# Nanobody design against a fungal ACB domain

The target is an acyl-CoA-binding (ACB) domain-containing protein from Basidiomycota. Its site is a largely helical surface of aliphatic and aromatic side chains, dotted with lysines and bordered by loops. The binder is a 125-residue nanobody.

Target sequence: MDPHQLLDAQFNRAVEIVQGLPKTGPIQTGYEEKLNMYSLYKQATIGNVTSPRPGLLDMLGRAKWDAWAKLKDMNPYEAKWRYVDALLKVLTLKYLFVDWILSFF

Starting nanobody: QVQLQESGGGLVQAGGSLRLSCAASGRTEYVFGMGWYRQAPGKEREFVATIAWDGDTAYADSVKGRFTISRDNAKNTVYLQMNSLKPEDTAVYYCAAVEMSLKDLFDDNNDPAYWGQGTQVTVSS

Backbone model:
Amino acid sequence: MDPHQLLDAQFNRAVEIVQGLPKTGPIQTGYEEKLNMYSLYKQATIGNVTSPRPGLLDMLGRAKWDAWAKLKDMNPYEAKWRYVDALLKVLTLKYLFVDWILSFF
Amino acid sequence: QVQLQESGGGLVQAGGSLRLSCAASGRTEYVFGMGWYRQAPGKEREFVATIAWDGDTAYADSVKGRFTISRDNAKNTVYLQMNSLKPEDTAVYYCAAVEMSLKDLFDDNNDPAYWGQGTQVTVSS
């Protein structure tokens, strides 16, 4: 399997894991890391943001837009591996849970 | 589920001050930010002020310099200090909360998920 095919598989699996998380479950992180994962997902799947920045009424939309815009021109494969890396950090301390975490990939 | 309860409304003379409070209860750990909106009779609801989880604030131009939004995380309560009140500030003031969870990253709906019942502010000339 070439490196890009492996990364695509890892990225797709990471997206599935996040989409399957319960809204109120034990897997939690701060809002900065949530926005970072959002931005990496959008950059990896869509590319650069092209919509205008939302107005003051849309507090969350502005935060999402700002995070995405910071990743302008990031290589999509870099965005994918950074997304996978970010999820692994959210799934807790690497050395205490490596085998359990890797069972998802 | 988050419940929002406003308080502090009332009647005040022009030039006066009021402080609104909004207490949040329930599953507040997913609240990204809170804000104040207002609706005068016959008008559409309008944005007044917001405060995000990190303390960032934003204000409508009509209230900038007169209103201050703040937060007490220990009490899960947001405040709107309203100074130099004008008759044009007369409205029902609503507290609203925007939530974000890790799963919500895929949701394009950024509208406030929760609203309070509103508190009347009346400014007499």
């Amino acid at each position: 399997m070439d490196p890009h095919q492996l990364l695509d598989a890892q990225f797709n699996r990471a997206v599935e894991i996040v989409q399957g998380l319960p809204k109120t479950g034990p897997i939690q992180t701060g809002y900065e890391e949530k926005l970072n994962m959002y931005s990496l997902y959008k950059q990896a799947t869509i590319g650069n943001v092209t919509s205008p920045r939302p107005g003051l009424l849309d507090m969350l939309g502005r935060a999402k837009w700002d995070a995405w815009a910071k990743l302008k021109d990031m290589n999509p494969y870099e965005a994918k591996w950074r997304y996978v890396d970010a999820l692994l950090k959210v799934l807790t301390l690497k050395y205490l849970f490596v085998d359990w975490i890797l069972s998802f990939f | 589920q988050v419940q929002l309860q406003e308080s502090g409304g009332g009647l005040v003379q022009a030039g006066g001050s009021l402080r609104l409070s909004c207490a949040a209860s329930g599953r507040t750990e997913y609240v990204f930010g809170m804000g104040w909106y207002r609706q005068a009779p016959g008008k559409e609801r309008e944005f007044v002020a917001t405060i995000a989880w990190d303390g960032d604030t934003a204000y409508a131009d009509s209230v900038k310099g007169r209103f201050t939004i703040s937060r007490d995380n220990a009490k899960n309560t947001v405040y709107l200090q309203m100074n130099s009140l004008k008759p044009e500030d007369t409205a029902v003031y609503y507290c609203a909360a925007v939530e974000m969870s890790l799963k919500d990253l895929f949701d394009d709906n950024n509208d406030p998920a929760y609203w309070g019942q509103g508190t009347q502010v009346t400014v007499s000339s």

Numbering runs sequentially along each chain and follows no antibody scheme. All structures and binding effects here are computed estimates that still need experimental confirmation.

Initially, the binder's CDR1 lies by target Thr24, Gln28 and Tyr31, CDR2 touches target Met59, and CDR3 spreads over the helices and both loops. Each candidate mutates the baseline, meaning the best design so far, and its mutations carry forward only where stated.

## CDR3 and CDR1 beside the target's Lys23 loop

Swapping in Ser101Trp and Asp104Val is predicted to leave the nanobody an about equally good binder. Trp101 rests against target Lys23, which serine only grazes, but Val104 gives up the aspartate's salt bridge to that lysine. The effects may cancel, or both may be small.

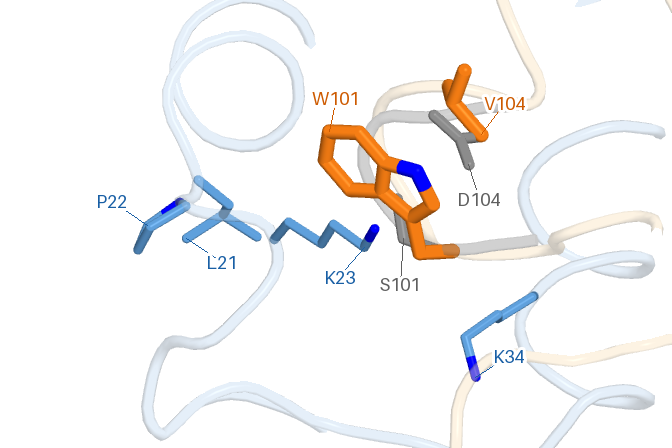
Ser101Trp and Asp104Val near target Lys23 and Lys34, with old side chains gray, new ones orange and target residues blue. Only one of the repeated predictions is pictured each time, with dashes for its possible hydrogen bonds; the description keeps to bonds found in a majority of the models.

The Ser101Glu variant's modelled binding parallels the baseline. Glutamate leans on target Lys23 without forming a salt bridge, so placing opposite charges close together brings no evident benefit here.

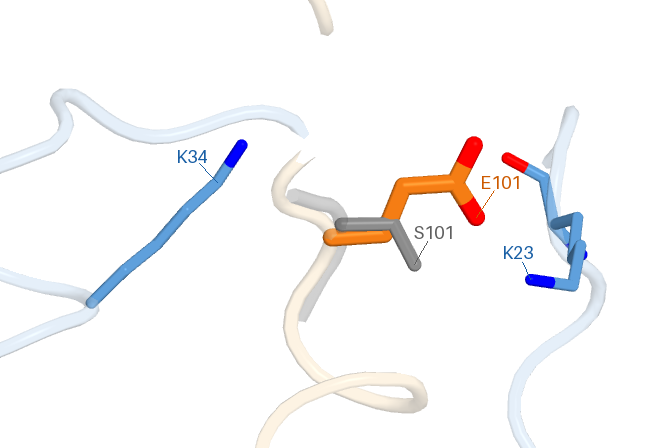
Ser101Glu beside target Lys23 and Lys34.

In the presence of Tyr30Val and Leu102Thr, predicted binding appears diminished. Val30 loses the tyrosine's contact with target Thr24 and its hydrogen bond to Gln28. Leu102 nestles among target Leu21, Lys34 and Met37, whereas the shorter, polar threonine only skims that area. Either loss could be responsible.

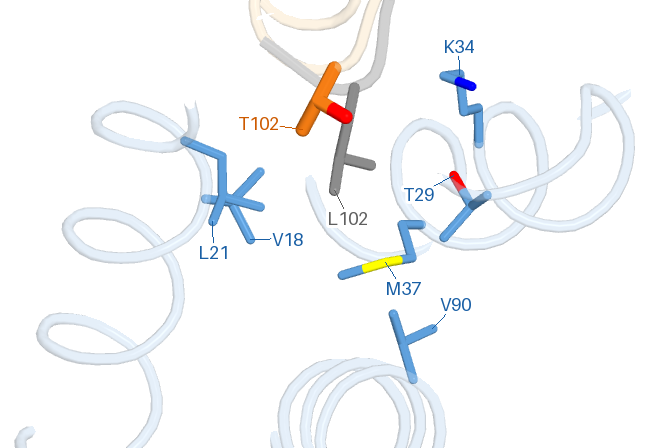
Leu102Thr among target Val18, Leu21, Lys34 and Met37.

## The target's Asp58 loop

With Lys103Gly and Asn110Asp, the computed association seems to hold. Position 103 makes only glancing contact before and after. Asn110 hydrogen-bonds to target Asp58 and Lys64, while aspartate forms a salt bridge with Lys64 but sits near the negative Asp58. Attraction and repulsion plausibly offset each other.

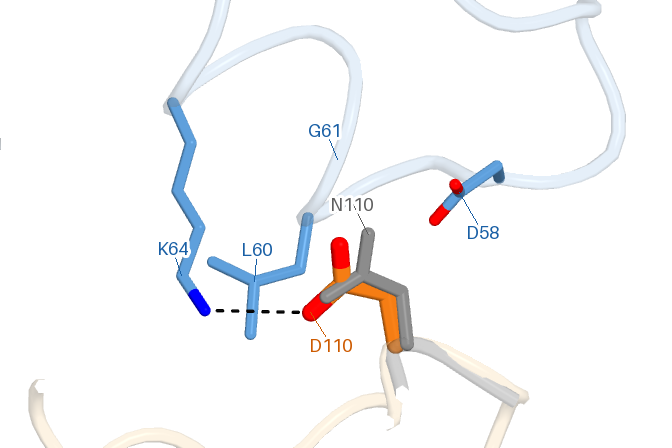
Asn110Asp with target Asp58, Leu60, Gly61 and Lys64.

What Ile51Val does to predicted binding is essentially nothing. Both versions of this CDR2 residue merely brush target Met59, so the missing carbon probably contributes little to the interface.

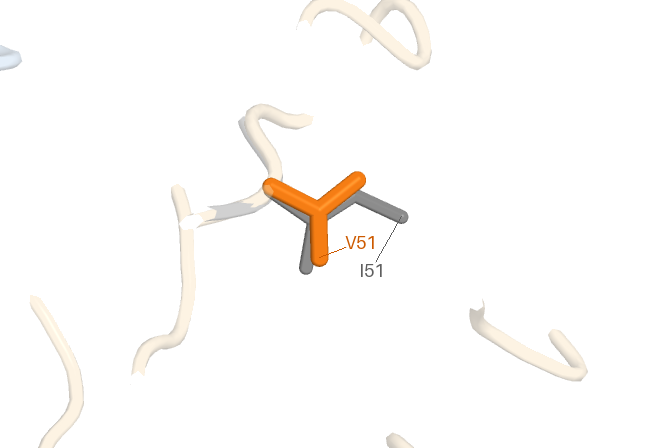
Ile51Val, with no target residue close enough to draw.

## CDR3 across the helical face

The Leu105Val variant is predicted to be a stronger binder than the baseline, and replaces it. Leucine lies against target Lys34 and Tyr38, valine against Met37 and Tyr38. Binder Lys103 also gains hydrogen bonds to the target backbone at Gln19 and Leu21, suggesting that the shorter hydrophobic side chain lets CDR3 settle more favorably.

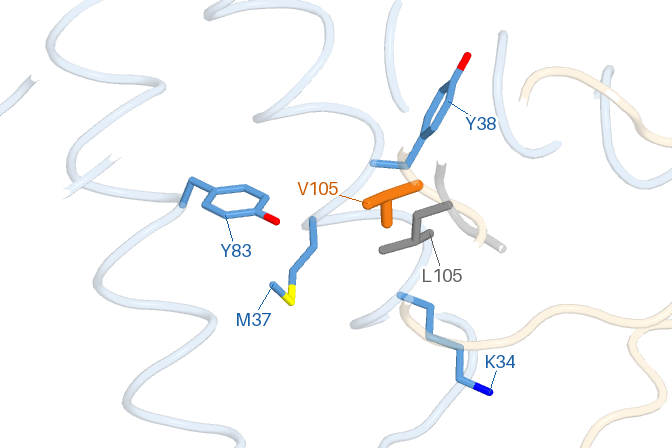
Leu105Val among target Lys34, Met37, Tyr38 and Tyr83.

Swapping in Met100Trp and Asp104Asn is expected to make the nanobody a stronger binder, and both carry forward. Trp100 keeps methionine's contacts with target Tyr31, Lys34, Leu35 and Leu60 and also reaches Lys64. Asn104 has no lasting contact, giving up a salt bridge to target Lys23 and a backbone hydrogen bond to Lys64. The broad indole ring may cover this largely nonpolar patch better, although neither mutation is tested alone.

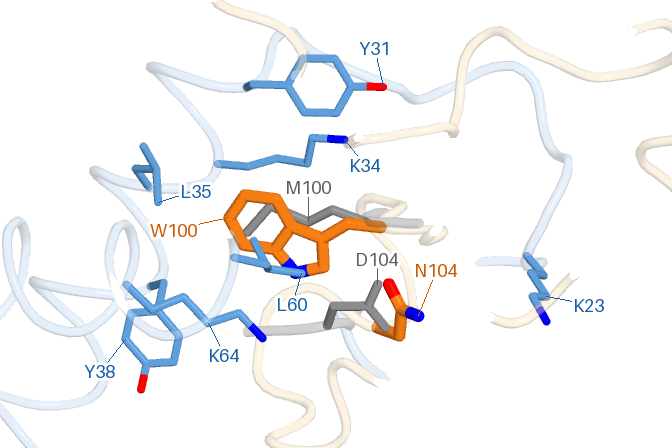
Met100Trp and Asp104Asn with target Lys23, Tyr31, Lys34, Leu35, Leu60 and Lys64.

The Phe106Asn variant's computed binding is on a par with the baseline. Phenylalanine touches target Val18, Tyr38, Tyr41 and Tyr83. Asparagine retains Tyr41 and Tyr83 and adds a hydrogen bond to the latter, which may repay the lost hydrophobic contact.

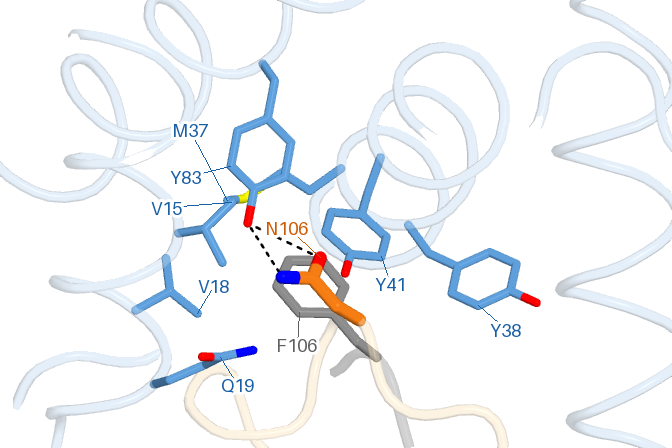
Phe106Asn among target Val18, Tyr38, Tyr41 and Tyr83.

In the presence of both Phe106Asn and Asn110Gly, modelled binding appears reduced. Asn106 behaves as before, but glycine loses Asn110's hydrogen bonds to target Asp58 and Lys64 and its contact with Leu60. Since Phe106Asn alone is neutral, the cost points to Asn110Gly, at least in this pairing.

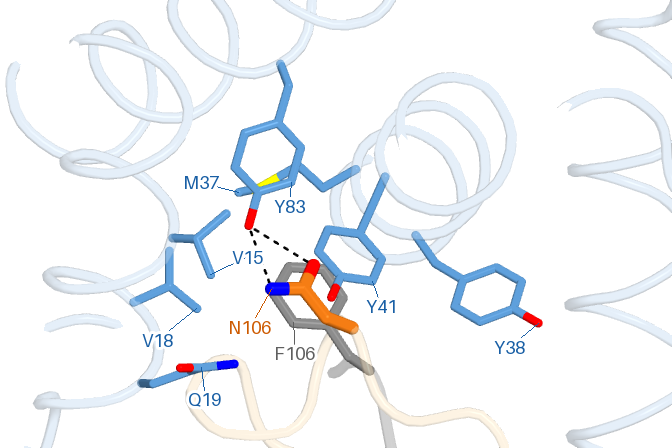
Phe106Asn, from the pairing with Asn110Gly, near target Tyr41 and Tyr83.

## CDR1 and CDR3 around target Tyr31 and Lys23

With Glu29Met and Glu99Ser, the predicted association seems to deteriorate. Position 29 hydrogen-bonds to target Tyr31 through its backbone, and methionine preserves that bond. Ser99, short and uncharged, loses the glutamate's salt bridge to target Lys23. That is the likelier cause, though the pair does not isolate it.

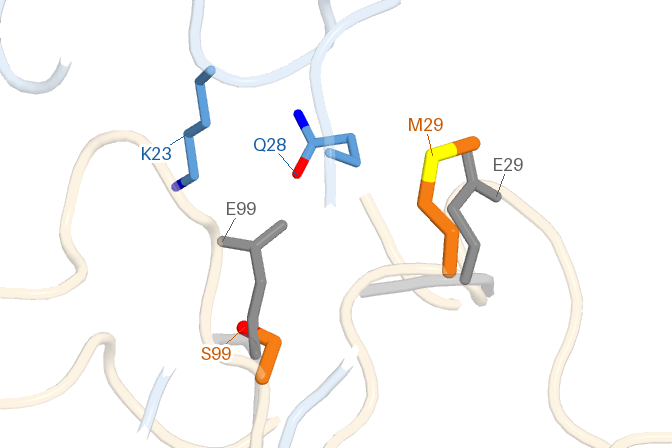
Glu29Met and Glu99Ser with target Lys23 and Gln28.

What Val31Ile and Lys103Ser do to computed binding is improve it, and both join the baseline. Ile31 keeps the backbone hydrogen bond to target Tyr31. Ser103 stays against target Leu21 but drops lysine's contact with Lys23 and its hydrogen bonds to the Gln19 and Leu21 backbone. These contacts do not explain the gain, and neither mutation can be credited separately.

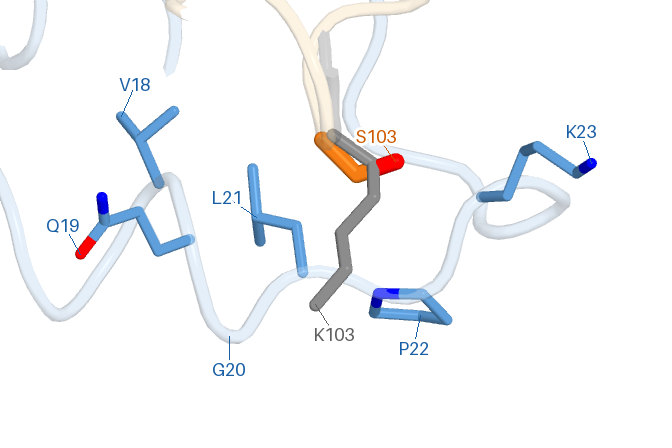
Lys103Ser beside target Gln19, Leu21 and Lys23.

## CDR3 between the target's tyrosines and Lys64

On this baseline, the Phe106Asn variant is again about the same in predicted binding. It trades the ring's contacts with target Val18, Gln19 and Tyr38 for a hydrogen bond to Tyr83. Tyrosines offer both a ring and a hydroxyl, which may be why this patch accepts either side chain.

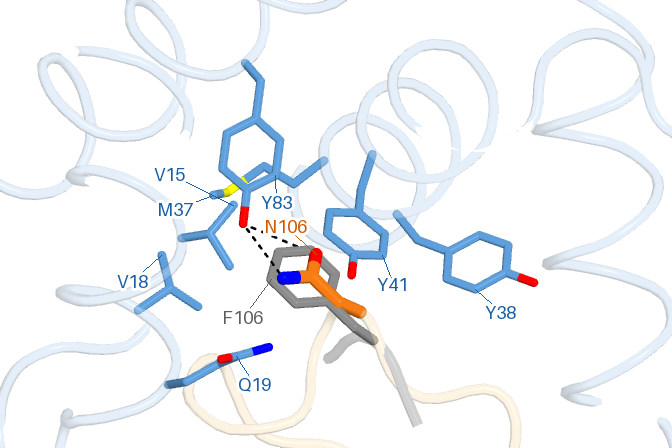
Phe106Asn with target Val18, Gln19, Tyr38, Tyr41 and Tyr83.

Swapping in Phe106Asn together with Asn110Gly is predicted to leave a far weaker binder. Gly110 only grazes target Leu60 and Lys64, and the hydrogen bonds made by Asn110 are gone. A new backbone hydrogen bond from binder Asn109 to target Lys64 apparently cannot compensate. Glycine may also make the loop more flexible.

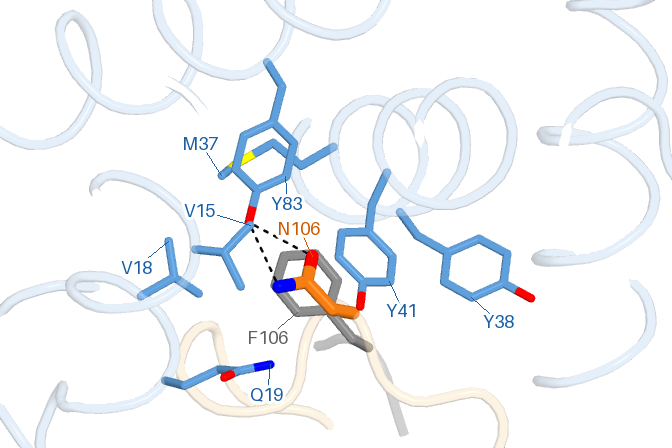
Phe106Asn, from the double mutant, among target Tyr38, Tyr41 and Tyr83.

The variant with Val105Ile and Asp108Ile underperforms the baseline in modelled binding. Ile105 keeps valine's contact with target Lys34 and adds Met37 and Tyr38. Ile108, however, loses the aspartate's hydrogen bond to target Tyr38 and salt bridge with Lys42. The polar losses are a plausible cause, but extra bulk at 105 could also hurt, given that leucine fares worse than valine there.

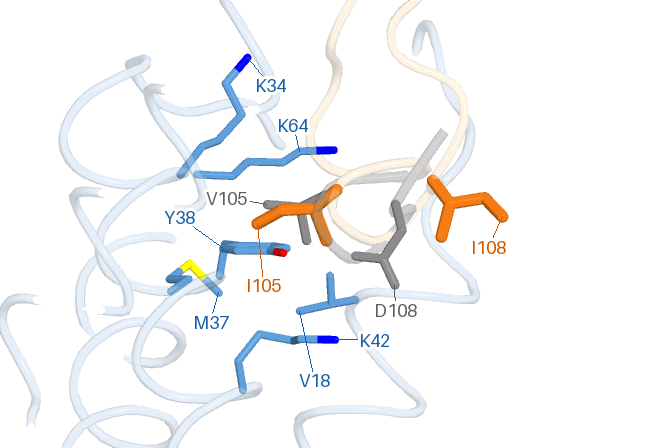
Val105Ile and Asp108Ile with target Lys34, Met37, Tyr38 and Lys42.

## The rim around target Lys23 and Glu32

In the presence of Pro112Asp, predicted binding appears greatly diminished. Proline has no stable target contact, and aspartate scarcely reaches target Lys23. Elsewhere, binder Trp100 loses contact with target Tyr31, and binder Asn110 no longer rests against target Asp58 and Leu60. Proline's rigid backbone may therefore help hold CDR3 in shape.

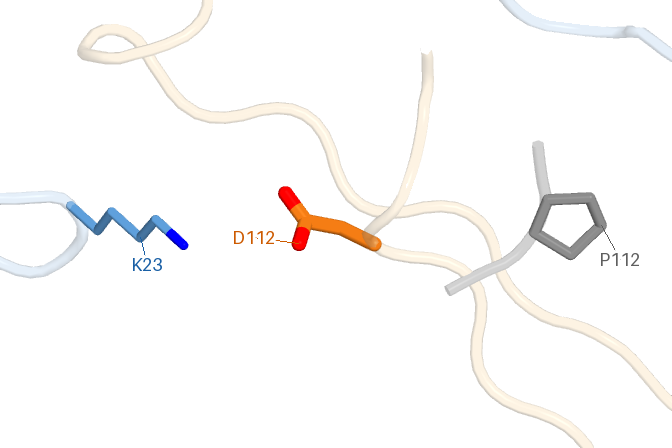
Pro112Asp near target Lys23, with the old binder overlaid on the new pose.

With Ser103Leu, the computed association seems to deteriorate sharply. The side chain's contact shifts from target Leu21 to Lys23, and binder Glu99 loses its salt bridge to that lysine. Binder Tyr30 and Leu102 also part from target Thr24 and Val18, respectively. A branched hydrophobe may disturb this region in a way that serine, glycine and flexible lysine do not.

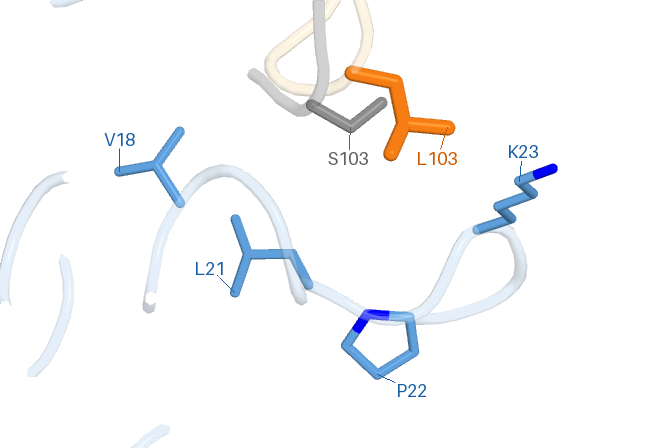
Ser103Leu beside target Val18, Leu21, Pro22 and Lys23.

What Tyr30Ser and Trp53Tyr do to predicted binding is essentially nothing. Ser30 loses the tyrosine's contacts with target Lys23, Thr24 and Gln28. Tyr53 stays against target Tyr31 and hydrogen-bonds to Glu32, which tryptophan simply touches. That bond may offset the loss, or the ring at position 30 may matter less than its contacts suggest.

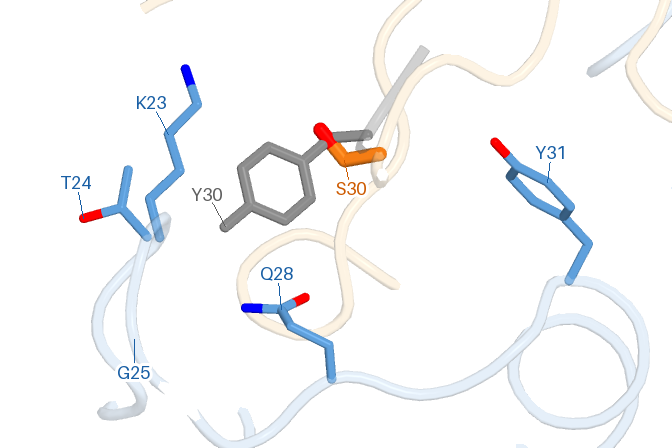
Tyr30Ser near target Lys23, Thr24, Gln28 and Tyr31.

## The whole interface

The best design carries Val31Ile, Met100Trp, Lys103Ser, Asp104Asn and Leu105Val. Its predicted binding is far better than that of the starting nanobody, and its interface is modelled with confidence.

Final nanobody: QVQLQESGGGLVQAGGSLRLSCAASGRTEYIFGMGWYRQAPGKEREFVATIAWDGDTAYADSVKGRFTISRDNAKNTVYLQMNSLKPEDTAVYYCAAVEWSLSNVFDDNNDPAYWGQGTQVTVSS

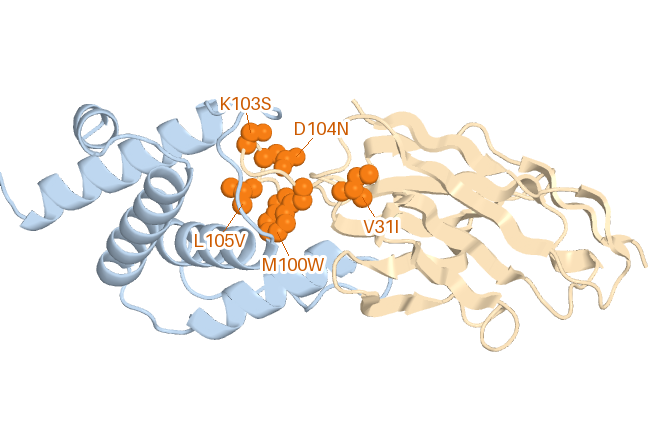
The final complex, with the target pale blue, the binder pale orange and side chains that differ from the start as orange spheres.

The predictions favor a binder whose CDR3 lays well-fitted hydrophobic side chains across the target's helices: tryptophan at 100, leucine at 102 and compact valine at 105. Of these, only valine's benefit is isolated. Binder position 106 accepts either phenylalanine or a hydrogen-bonding asparagine.

Around that core, they favor polar partners for the target's charges: binder Glu99 for target Lys23, binder Asp108 for target Lys42, and asparagine or aspartate at 110 for target Lys64. These preferences are inferred from paired mutations. A small serine suits binder position 103, and Pro112 appears important despite making no stable contact. Binder positions 51 and 101 tolerate the mutations tried, and the salt bridge from 104 seems dispensable.

The changes to avoid are leucine at 103, aspartate at 112 and, at least alongside Asn106, glycine at 110. With less certainty, the predictions also argue against a small polar residue at 102 and against removing the acids at 99 and 108.